Client: The site features a phenylalanine on a strand of the target, a NIPSNAP domain-containing protein from Pseudoxanthomonas. The binder is an antibody Fv, numbered sequentially along each chain.

Target: MTITARFTYRIQPGRMDEFVAKLKAAADARFNSAVMPQAFRFYVDALPGQDADIVILDIDYASLADFGARTDFEQNNPEWAALWGPQPDAPEQLLGVDILKSINPFA

Starting VH and VL: VH: QVQLQESGPGLVKPSETLSLTCTVSGYSISDSPGLGWIRQPPGKGLEWIGSIAVSGSTDYNPSLKTRVTISVDTSKNQFSLKLSSVTAADTAVYYCARGQMAEVNGEFRSNYILDIWGQGTMVTVSS VL: QSALTQPPSASGSPGQSVTISCTGTSSDIGNYNGVSWYQQHPGKAPKLMIYEVSERPSGVPDRFSGSKSGNTASLTVSGLQAEDEADYYCSSRKSGMTYVFGGGTKLTVL

Predicted complex (target, then binder):
């Protein structure tokens, strides 16, 4: 069962380019693991208002088990932790993670 | 327009080091995941030599890995290939190719593809 | 040496369809979608024709299509034209940025 992990970030004012550089660094092949996402997507508000500087990252996995395996790789990788771990002056603040599955109410 | 151009000596003596440069234009190499080097002996198929991520992290073909070094110079927008102790078996056309994250309908995939290739440069190893 | 197996040659007449196979393992093809196909005319660099099993880059005609079944990927060239005469290589991404190529298939248009 395919799932989507939705990461919601608030980006500090004027620091979007710095956050984009972190996303590019995270895509480097040195962070590949045995289990990888099937797909991923990035969103910002099309009509920004009170929620300006929100970035949503959706990551698709083949299963909850695959999501768990990838998360374990990330938590046990010191270079990943250096990139995404808690930092006092990070450009981003993680607001939440939602673990979603699709439904078809018209089936 | 994105272009890759291989350059280097076309003739290398046996036991010496083959050295090639791939110059990238039309984008900054810090904007892509990396680059691959591929060769093709005359009349034969494609052989992957190795790849380098922008971070400097490398993967090499196990059959060549003791003789190959791939490097990146982001300030010059260039990649290099060195292959030591060459023999006649290393005579080939050498290509560089951009490694890019696959994208399907606005969604990124975790697979890297070699989407843009240089024109190739012939290197002959001869006495 | 290639780990992906392709027939060394294929042929068809103008207007017909030809299918070229690429057989690997479950870890090369069966369980993953990192399969690409390249066209190479004599004296030219390879050109990416298909990626992610079945996707066409911009500018590649829709008469080129890709699929897979089990551990075998296939490139189909329909409406065969003289310019399709070339060598065709499949490839698979392994781990990291590691690639493997098939041995190549020479397509002849009769």
């Amino acid at each position: 069962m395919t799932i989507t992990a939705r990461f919601t970030y608030r980006i500090q004012p004027g620091r979007m380019d710095e956050f984009v550089a972190k996303l590019k660094a995270a895509a480097d092949a040195r962070f590949n693991s045995a289990v990888m996402p099937q797909a991923f997507r990035f969103y910002v508000d099309a009509l920004p208002g009170q929620d300006a500087d929100i970035v949503i990252l959706d990551i698709d996995y083949a299963s909850l088990a695959d999501f768990g395996a990838r998360t374990d790789f990330e938590q046990n990788n010191p270079e990943w932790a250096a990139l995404w771990g808690p930092q006092p002056d990070a450009p981003e603040q993680l607001l939440g993670v939602d673990i979603l599955k699709s439904i078809n109410p018209f089936a | 327009q994105v272009q890759l151009q291989e350059s280097g000596p076309g003739l290398v003596k046996p036991s010496e080091t083959l050295s090639l440069t791939c110059t990238v234009s039309g984008y900054s190499i810090s904007d892509s995941p990396g680059l691959g080097w591929i060769r093709q002996p005359p009349g034969k198929g494609l052989e992957w030599i190795g790849s380098i991520a922008v971070s400097g992290s490398t993967d090499y073909n196990p059959s060549l890995k003791t003789r190959v070094t791939i490097s990146v110079d982001t300030s010059k927008n260039q990649f290099s290939l060195k292959l030591s102790s060459v023999t006649a078996a290393d005579t080939a056309v050498y290509y560089c190719a951009r490694g890019q994250m696959a994208e399907v309908n606005g969604e990124f995939r975790s697979n890297y593809i070699l989407d843009i290739w240089g024109q190739g440069t012939m290197v002959t190893v001869s006495s | 040496q290639s780990a992906l197996t392709q027939p060394p040659s294929a042929s068809g007449s103008p207007g017909q369809s030809v299918t070229i196979s690429c057989t690997g393992t479950s870890s090369d093809i069966g369980n993953y979608n990192g399969v690409s196909w390249y066209q190479q005319h004599p004296g030219k660099a390879p050109k990416l024709m298909i990626y992610e099993v079945s996707e066409r880059p911009s500018g590649v005609p829709d008469r080129f299509s890709g699929s897979k079944s089990g551990n075998t990927a296939s490139l189909t060239v329909s409406g065969l034209q003289a310019e399709d005469e070339a060598d065709y290589y499949c490839s698979s991404r392994k781990s990291g940025m590691t690639y493997v190529f098939g041995g190549g298939t020479k397509l002849t248009v009769l």

How do they meet?

Consultant: All structures and binding effects here are computed, not measured. I mark binder residues VH or VL; the rest belong to the target. The phenylalanine is F40. In CDR-H3, VH F108 pairs with its backbone and rests against F40 and F42, while VH E107 forms a salt bridge with R41. In CDR-H2, VH S55 hydrogen-bonds to the loop residue D28.

Client: What do VH S110T and Y112N, both in CDR-H3, do?

Consultant: Predicted affinity is much higher, and both are carried forward. VH T110 keeps serine's hydrogen bond to the P37 backbone and extends its packing from M36 to P37 and F40, plausibly through the added methyl. VH N112 trades a bond with the A27 backbone for one with N32. Neither substitution can be credited alone.

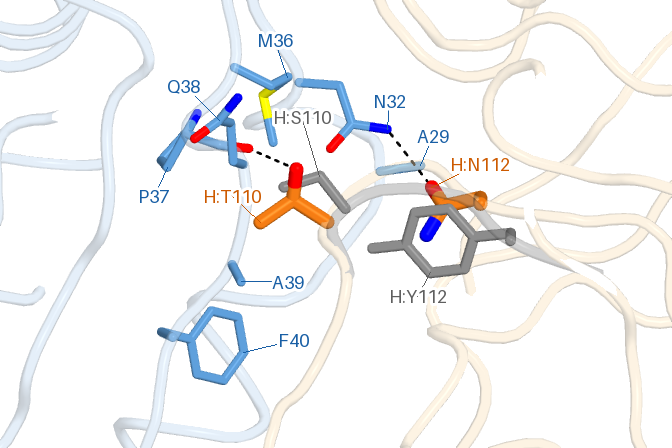
VH S110T and Y112N near target N32, M36, P37 and F40, with old side chains gray, new ones orange and target residues blue. In every panel, a dashed line is a polar contact in that particular model; the discussion ignores those that don't recur across predictions.

Client: What about VH S55V, G106A and R109P?

Consultant: This candidate is predicted to bind far worse, with no reliable pose. Valine lacks the hydroxyl that VH S55 offers D28 and R30. The other positions only graze the target, though proline could distort CDR-H3.

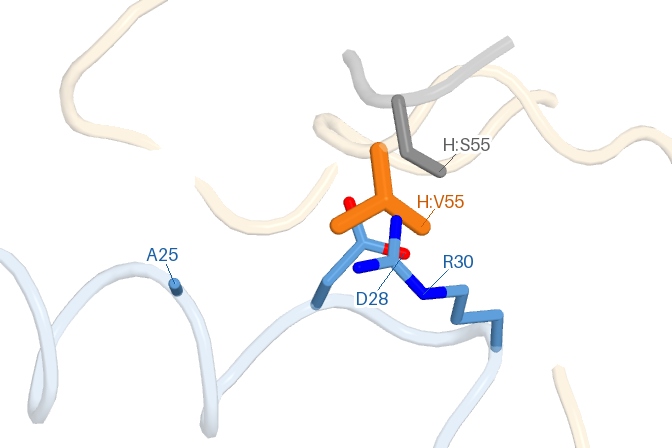
VH S55V laid onto the earlier pose, near target D28 and R30.

Client: And VH D59N, E103I and T110S with VL S95N?

Consultant: The modelled interaction gets much weaker, and the antibody cannot be placed confidently. Only VH T110 has steady contacts to lose, but serine makes the same P37 bond in the starting design, so the contacts leave this drop unexplained.

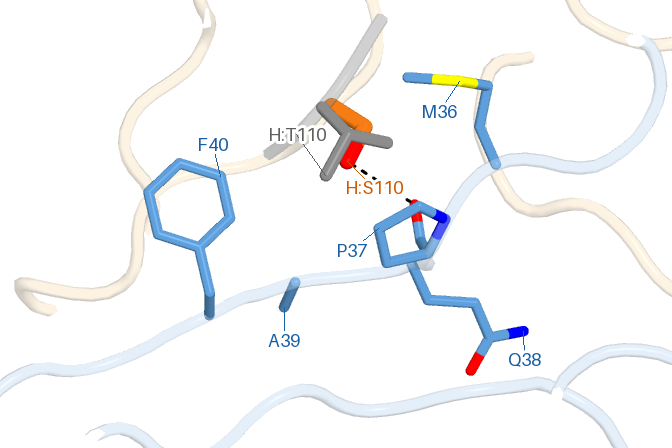
VH T110S near target M36, P37 and F40.

Client: How do VH S55D, E107G and F108Y with VL E52D fare?

Consultant: They are computed to be highly unfavorable, leaving the binding mode uncertain. Aspartate would bring negative charge beside D28, glycine cannot bridge to R41, and tyrosine adds a polar group near F40 and F42. Any of these could contribute.

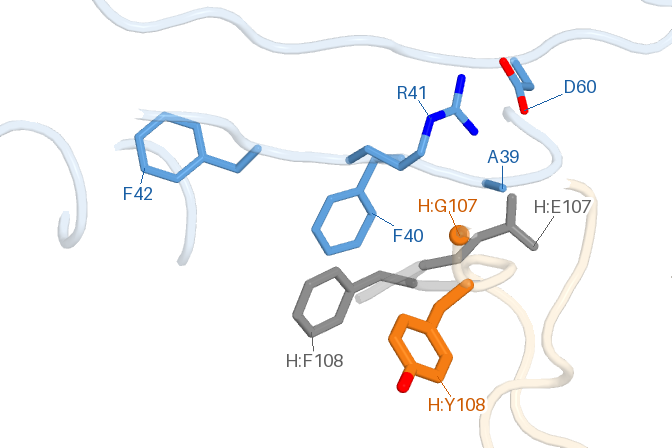
VH F108Y and E107G near target F40, R41, F42 and D60.

Client: Next are VH G34L, E107S, F108I and N112Y.

Consultant: The modelled interaction gets stronger, making this the best design so far. VH S107 replaces the R41 salt bridge with a hydrogen bond, perhaps usefully, since glutamate also sits near the acidic D60. VH I108 preserves the backbone pairing and the packing on F40 and F42, so an aromatic ring appears unnecessary. VH Y112 still bonds to N32, and VH L34, in CDR-H1, makes no steady contact.

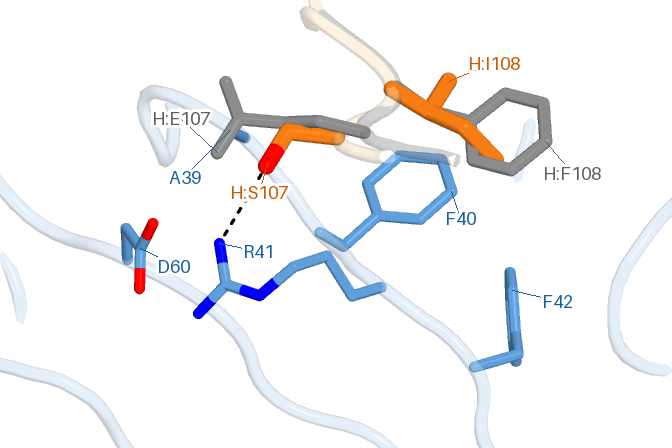
VH F108I and E107S near target F40, R41, F42 and D60.

Client: What follows from VH V54D and Y112V with VL G96A?

Consultant: Predicted affinity is lower. VH Y112 and the backbone of VL G96, in CDR-L3, both hydrogen-bond to N32, and neither replacement does. VH I108 also slips off F42, while VH D54, like valine, merely brushes D28.

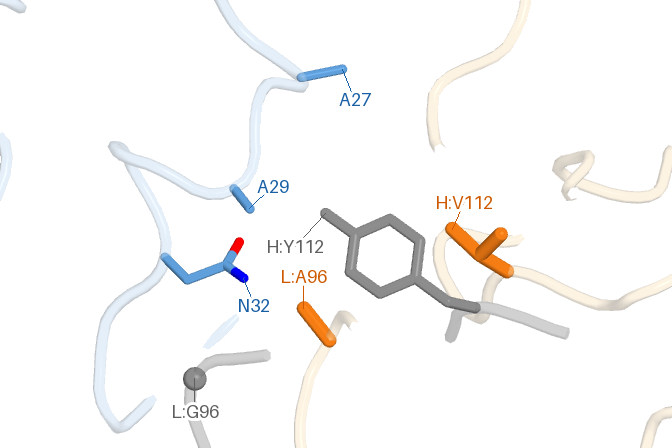
VH Y112V and VL G96A near target A27, A29 and N32.

Client: Consider VH S107R, I108T and T110P.

Consultant: The set is predicted to be very harmful, and no trustworthy pose emerges. Arginine would face the positive R41, and threonine offers F40 and F42 less hydrophobic surface. VH T110 bonds to the backbones of P37 and Q38; proline has neither a hydroxyl nor an amide hydrogen to donate.

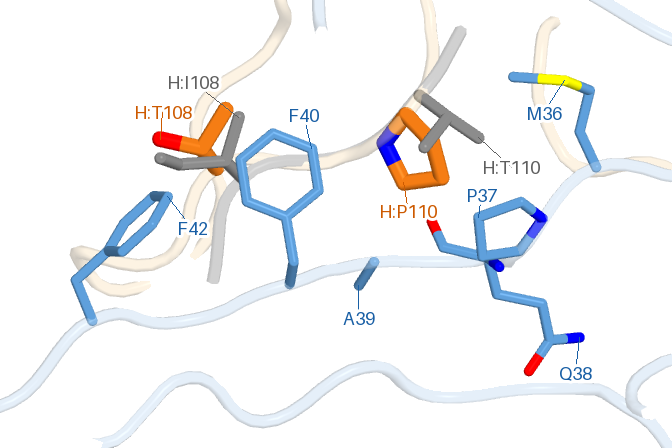
VH T110P and I108T laid onto the earlier pose, near target P37, Q38, F40 and F42.

Client: What about VH V54E with VL N31G and S95N?

Consultant: This candidate is predicted to bind better and becomes the best design so far. VH E54 gains a hydrogen bond to D28 through its backbone, despite their like charges, and VH S55 now packs against D28 too. The gain may come from how CDR-H2 sits, though the VL substitutions, which make little or no contact, could act indirectly.

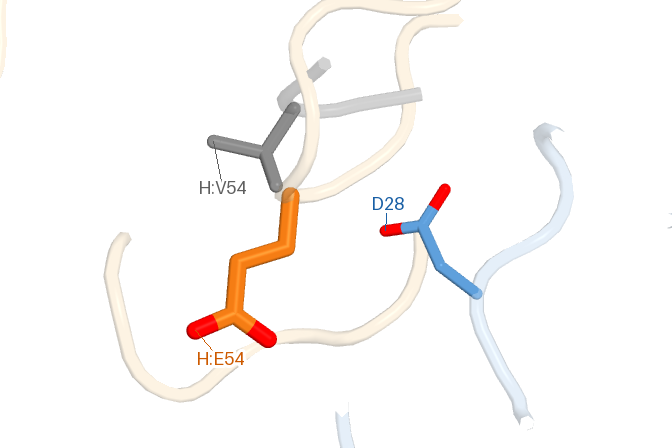
VH V54E beside target D28.

Client: And VH S57K with S107P?

Consultant: Predicted affinity is far lower, with no dependable placement. VH S57 lies against R30, which might repel lysine, and proline cannot supply serine's hydrogen bond to R41.

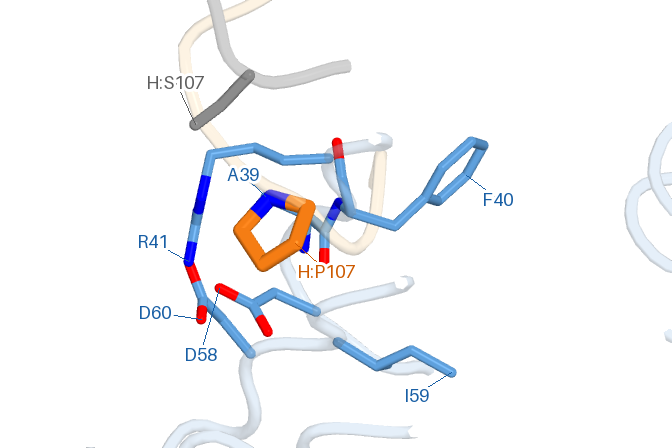
VH S107P laid onto the earlier pose, near target F40, R41 and D60.

Client: How do VH S107H, I108V and Y112M with VL R93Q compare?

Consultant: They are computed to be strongly unfavorable, and the pose is unresolved. Histidine may crowd R41, valine may fall short of F42, and methionine replaces a ring that now rests on A29. VL R93 has only a glancing contact with M36 to lose.

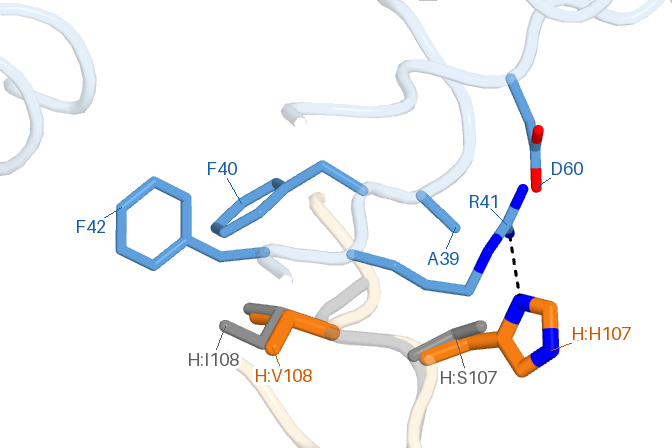
VH I108V and S107H near target F40, R41 and F42.

Client: What happens with VH A53E, I108M and T110L?

Consultant: The modelled interaction gets far weaker. VH L110 adds packing on A27 and M36 but gives up the bonds to P37 and Q38, and VH M108 loses F42. VH E53 bonds to the A29 backbone yet puts its charge near D28, while VH S55 loses its backbone bond to D28 and its packing. The new contacts apparently cannot replace the old ones.

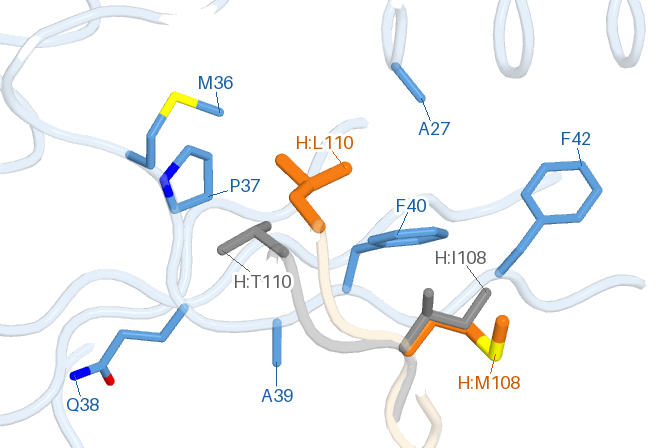
VH T110L and I108M near target A27, P37, Q38, F40 and F42.

Client: Take VH M101D, G106S and T110I.

Consultant: This candidate is predicted to bind much worse, without a credible pose. VH M101, in CDR-H3, leans on F40, an unlikely partner for a charged aspartate. Isoleucine keeps threonine's branching but lacks its hydroxyl for P37.

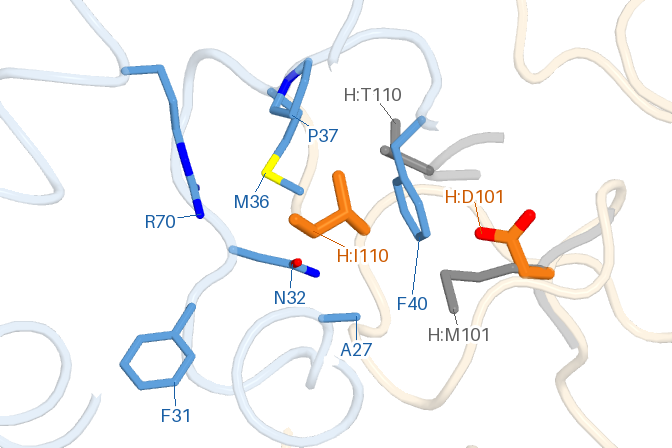
VH T110I and M101D laid onto the earlier pose, near target M36, P37 and F40.

Client: What about VH S57F and T110S?

Consultant: The pair is predicted to be harmless, but with no clear gain it is not kept. VH F57 touches A29 as well as R30. VH S110 holds the P37 bond and contacts M36, but loses the Q38 bond and the packing on P37 and F40. Either both substitutions matter little or their effects cancel.

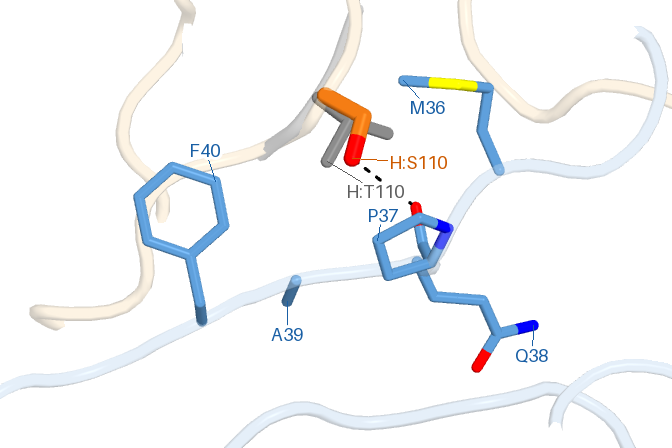
VH T110S near target M36, P37, Q38 and F40.

Client: And VH S55N and T110G with VL G96P?

Consultant: Predicted affinity is much lower, and the arrangement of the complex is in doubt. Glycine removes the side chain that meets P37 and F40, and asparagine may fit beside D28 less well than serine. VL G96 has no steady contact at this stage, but proline could reshape its loop.

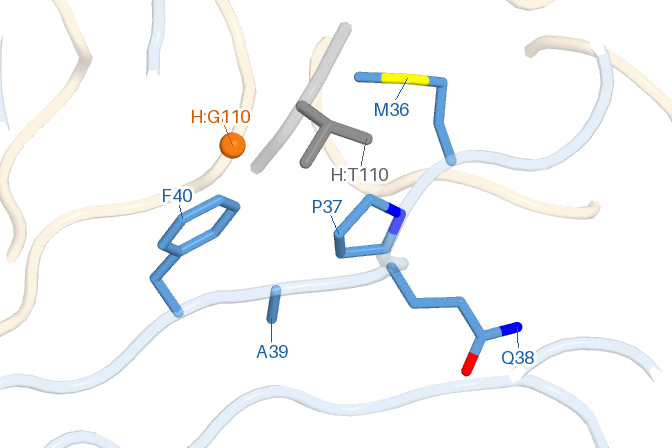
VH T110G near target P37, Q38 and F40.

Client: How about VH E54G, S55P, S57P and S107R?

Consultant: Together they are predicted to be very harmful, yielding no convincing pose. The prolines could disrupt the CDR-H2 backbone that holds D28, and arginine again brings positive charge toward R41.

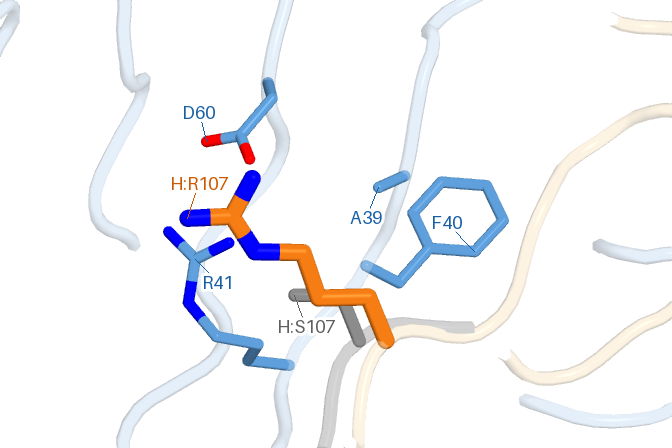
VH S107R near target R41 and D60.

Client: What do VH L34I and S55Y do?

Consultant: The modelled interaction gets much weaker. VH Y55 packs on K24 and A25 instead of holding D28 and R30, suggesting that it is too large for serine's place. VH S57 picks up a bond to D28 but leaves R30, and VH I34 loses leucine's faint contact with A29.

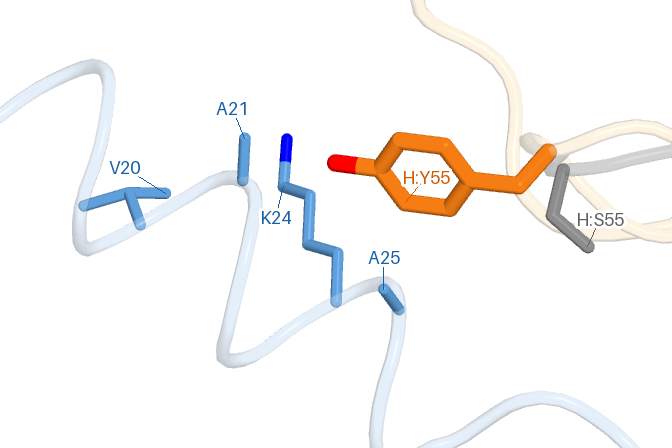
VH S55Y near target K24 and A25, with the old binder laid onto the new pose.

Client: And VH S107N with I108M?

Consultant: This candidate is predicted to bind worse. VH N107 keeps serine's contacts with R41, but VH M108 again holds F40 without F42, and VH T110 loses its backbone bond to Q38. Branched isoleucine may fit here better than flexible methionine, though the pair cannot be separated.

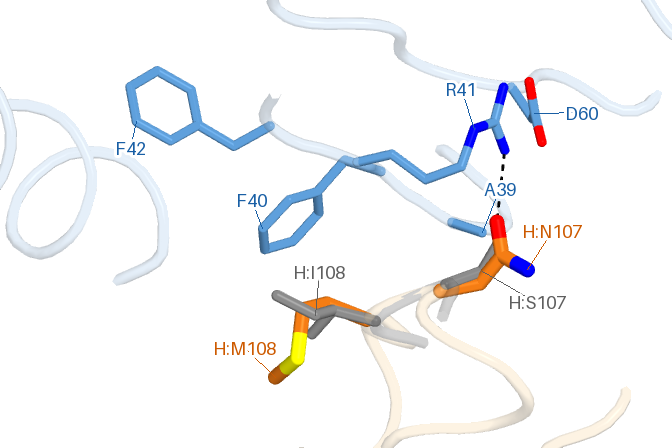
VH I108M and S107N near target F40, R41 and F42.

Client: Which design comes out best overall?

Consultant: The one completed by VH V54E with VL N31G and S95N. It also carries VH G34L, E107S, F108I and S110T, with VH Y112 restored. It has a confident modelled interface and is predicted to bind far better than the start.

Final VH and VL: VH: QVQLQESGPGLVKPSETLSLTCTVSGYSISDSPLLGWIRQPPGKGLEWIGSIAESGSTDYNPSLKTRVTISVDTSKNQFSLKLSSVTAADTAVYYCARGQMAEVNGSIRTNYILDIWGQGTMVTVSS VL: QSALTQPPSASGSPGQSVTISCTGTSSDIGGYNGVSWYQQHPGKAPKLMIYEVSERPSGVPDRFSGSKSGNTASLTVSGLQAEDEADYYCSSRKNGMTYVFGGGTKLTVL

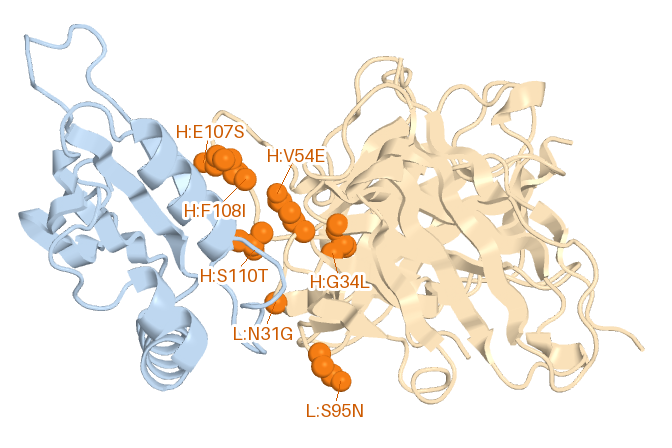
The final complex, with the target pale blue, the binder pale orange and side chains that differ from the start as orange spheres.

Client: What does this target want from a binder?

Consultant: The predictions favor a CDR-H3 that pairs with the target backbone at Q38 and F40. VH 108 suits a hydrophobe reaching both F40 and F42, such as isoleucine, with VH M101 also covering F40. VH 110 favors a small hydroxyl side chain, threonine or serine, for the P37 backbone, and VH 107 a small neutral partner for R41. On the target's loop, the predictions favor serine at VH 55 against D28 and R30, supported by the VH 54 backbone, with VH Y112 on A29.

They argue against prolines in these contact segments, bulk at VH 55, positive charge facing R41 or R30, and losing the hydroxyl at VH 110. These lessons remain inferences, since every candidate combines substitutions.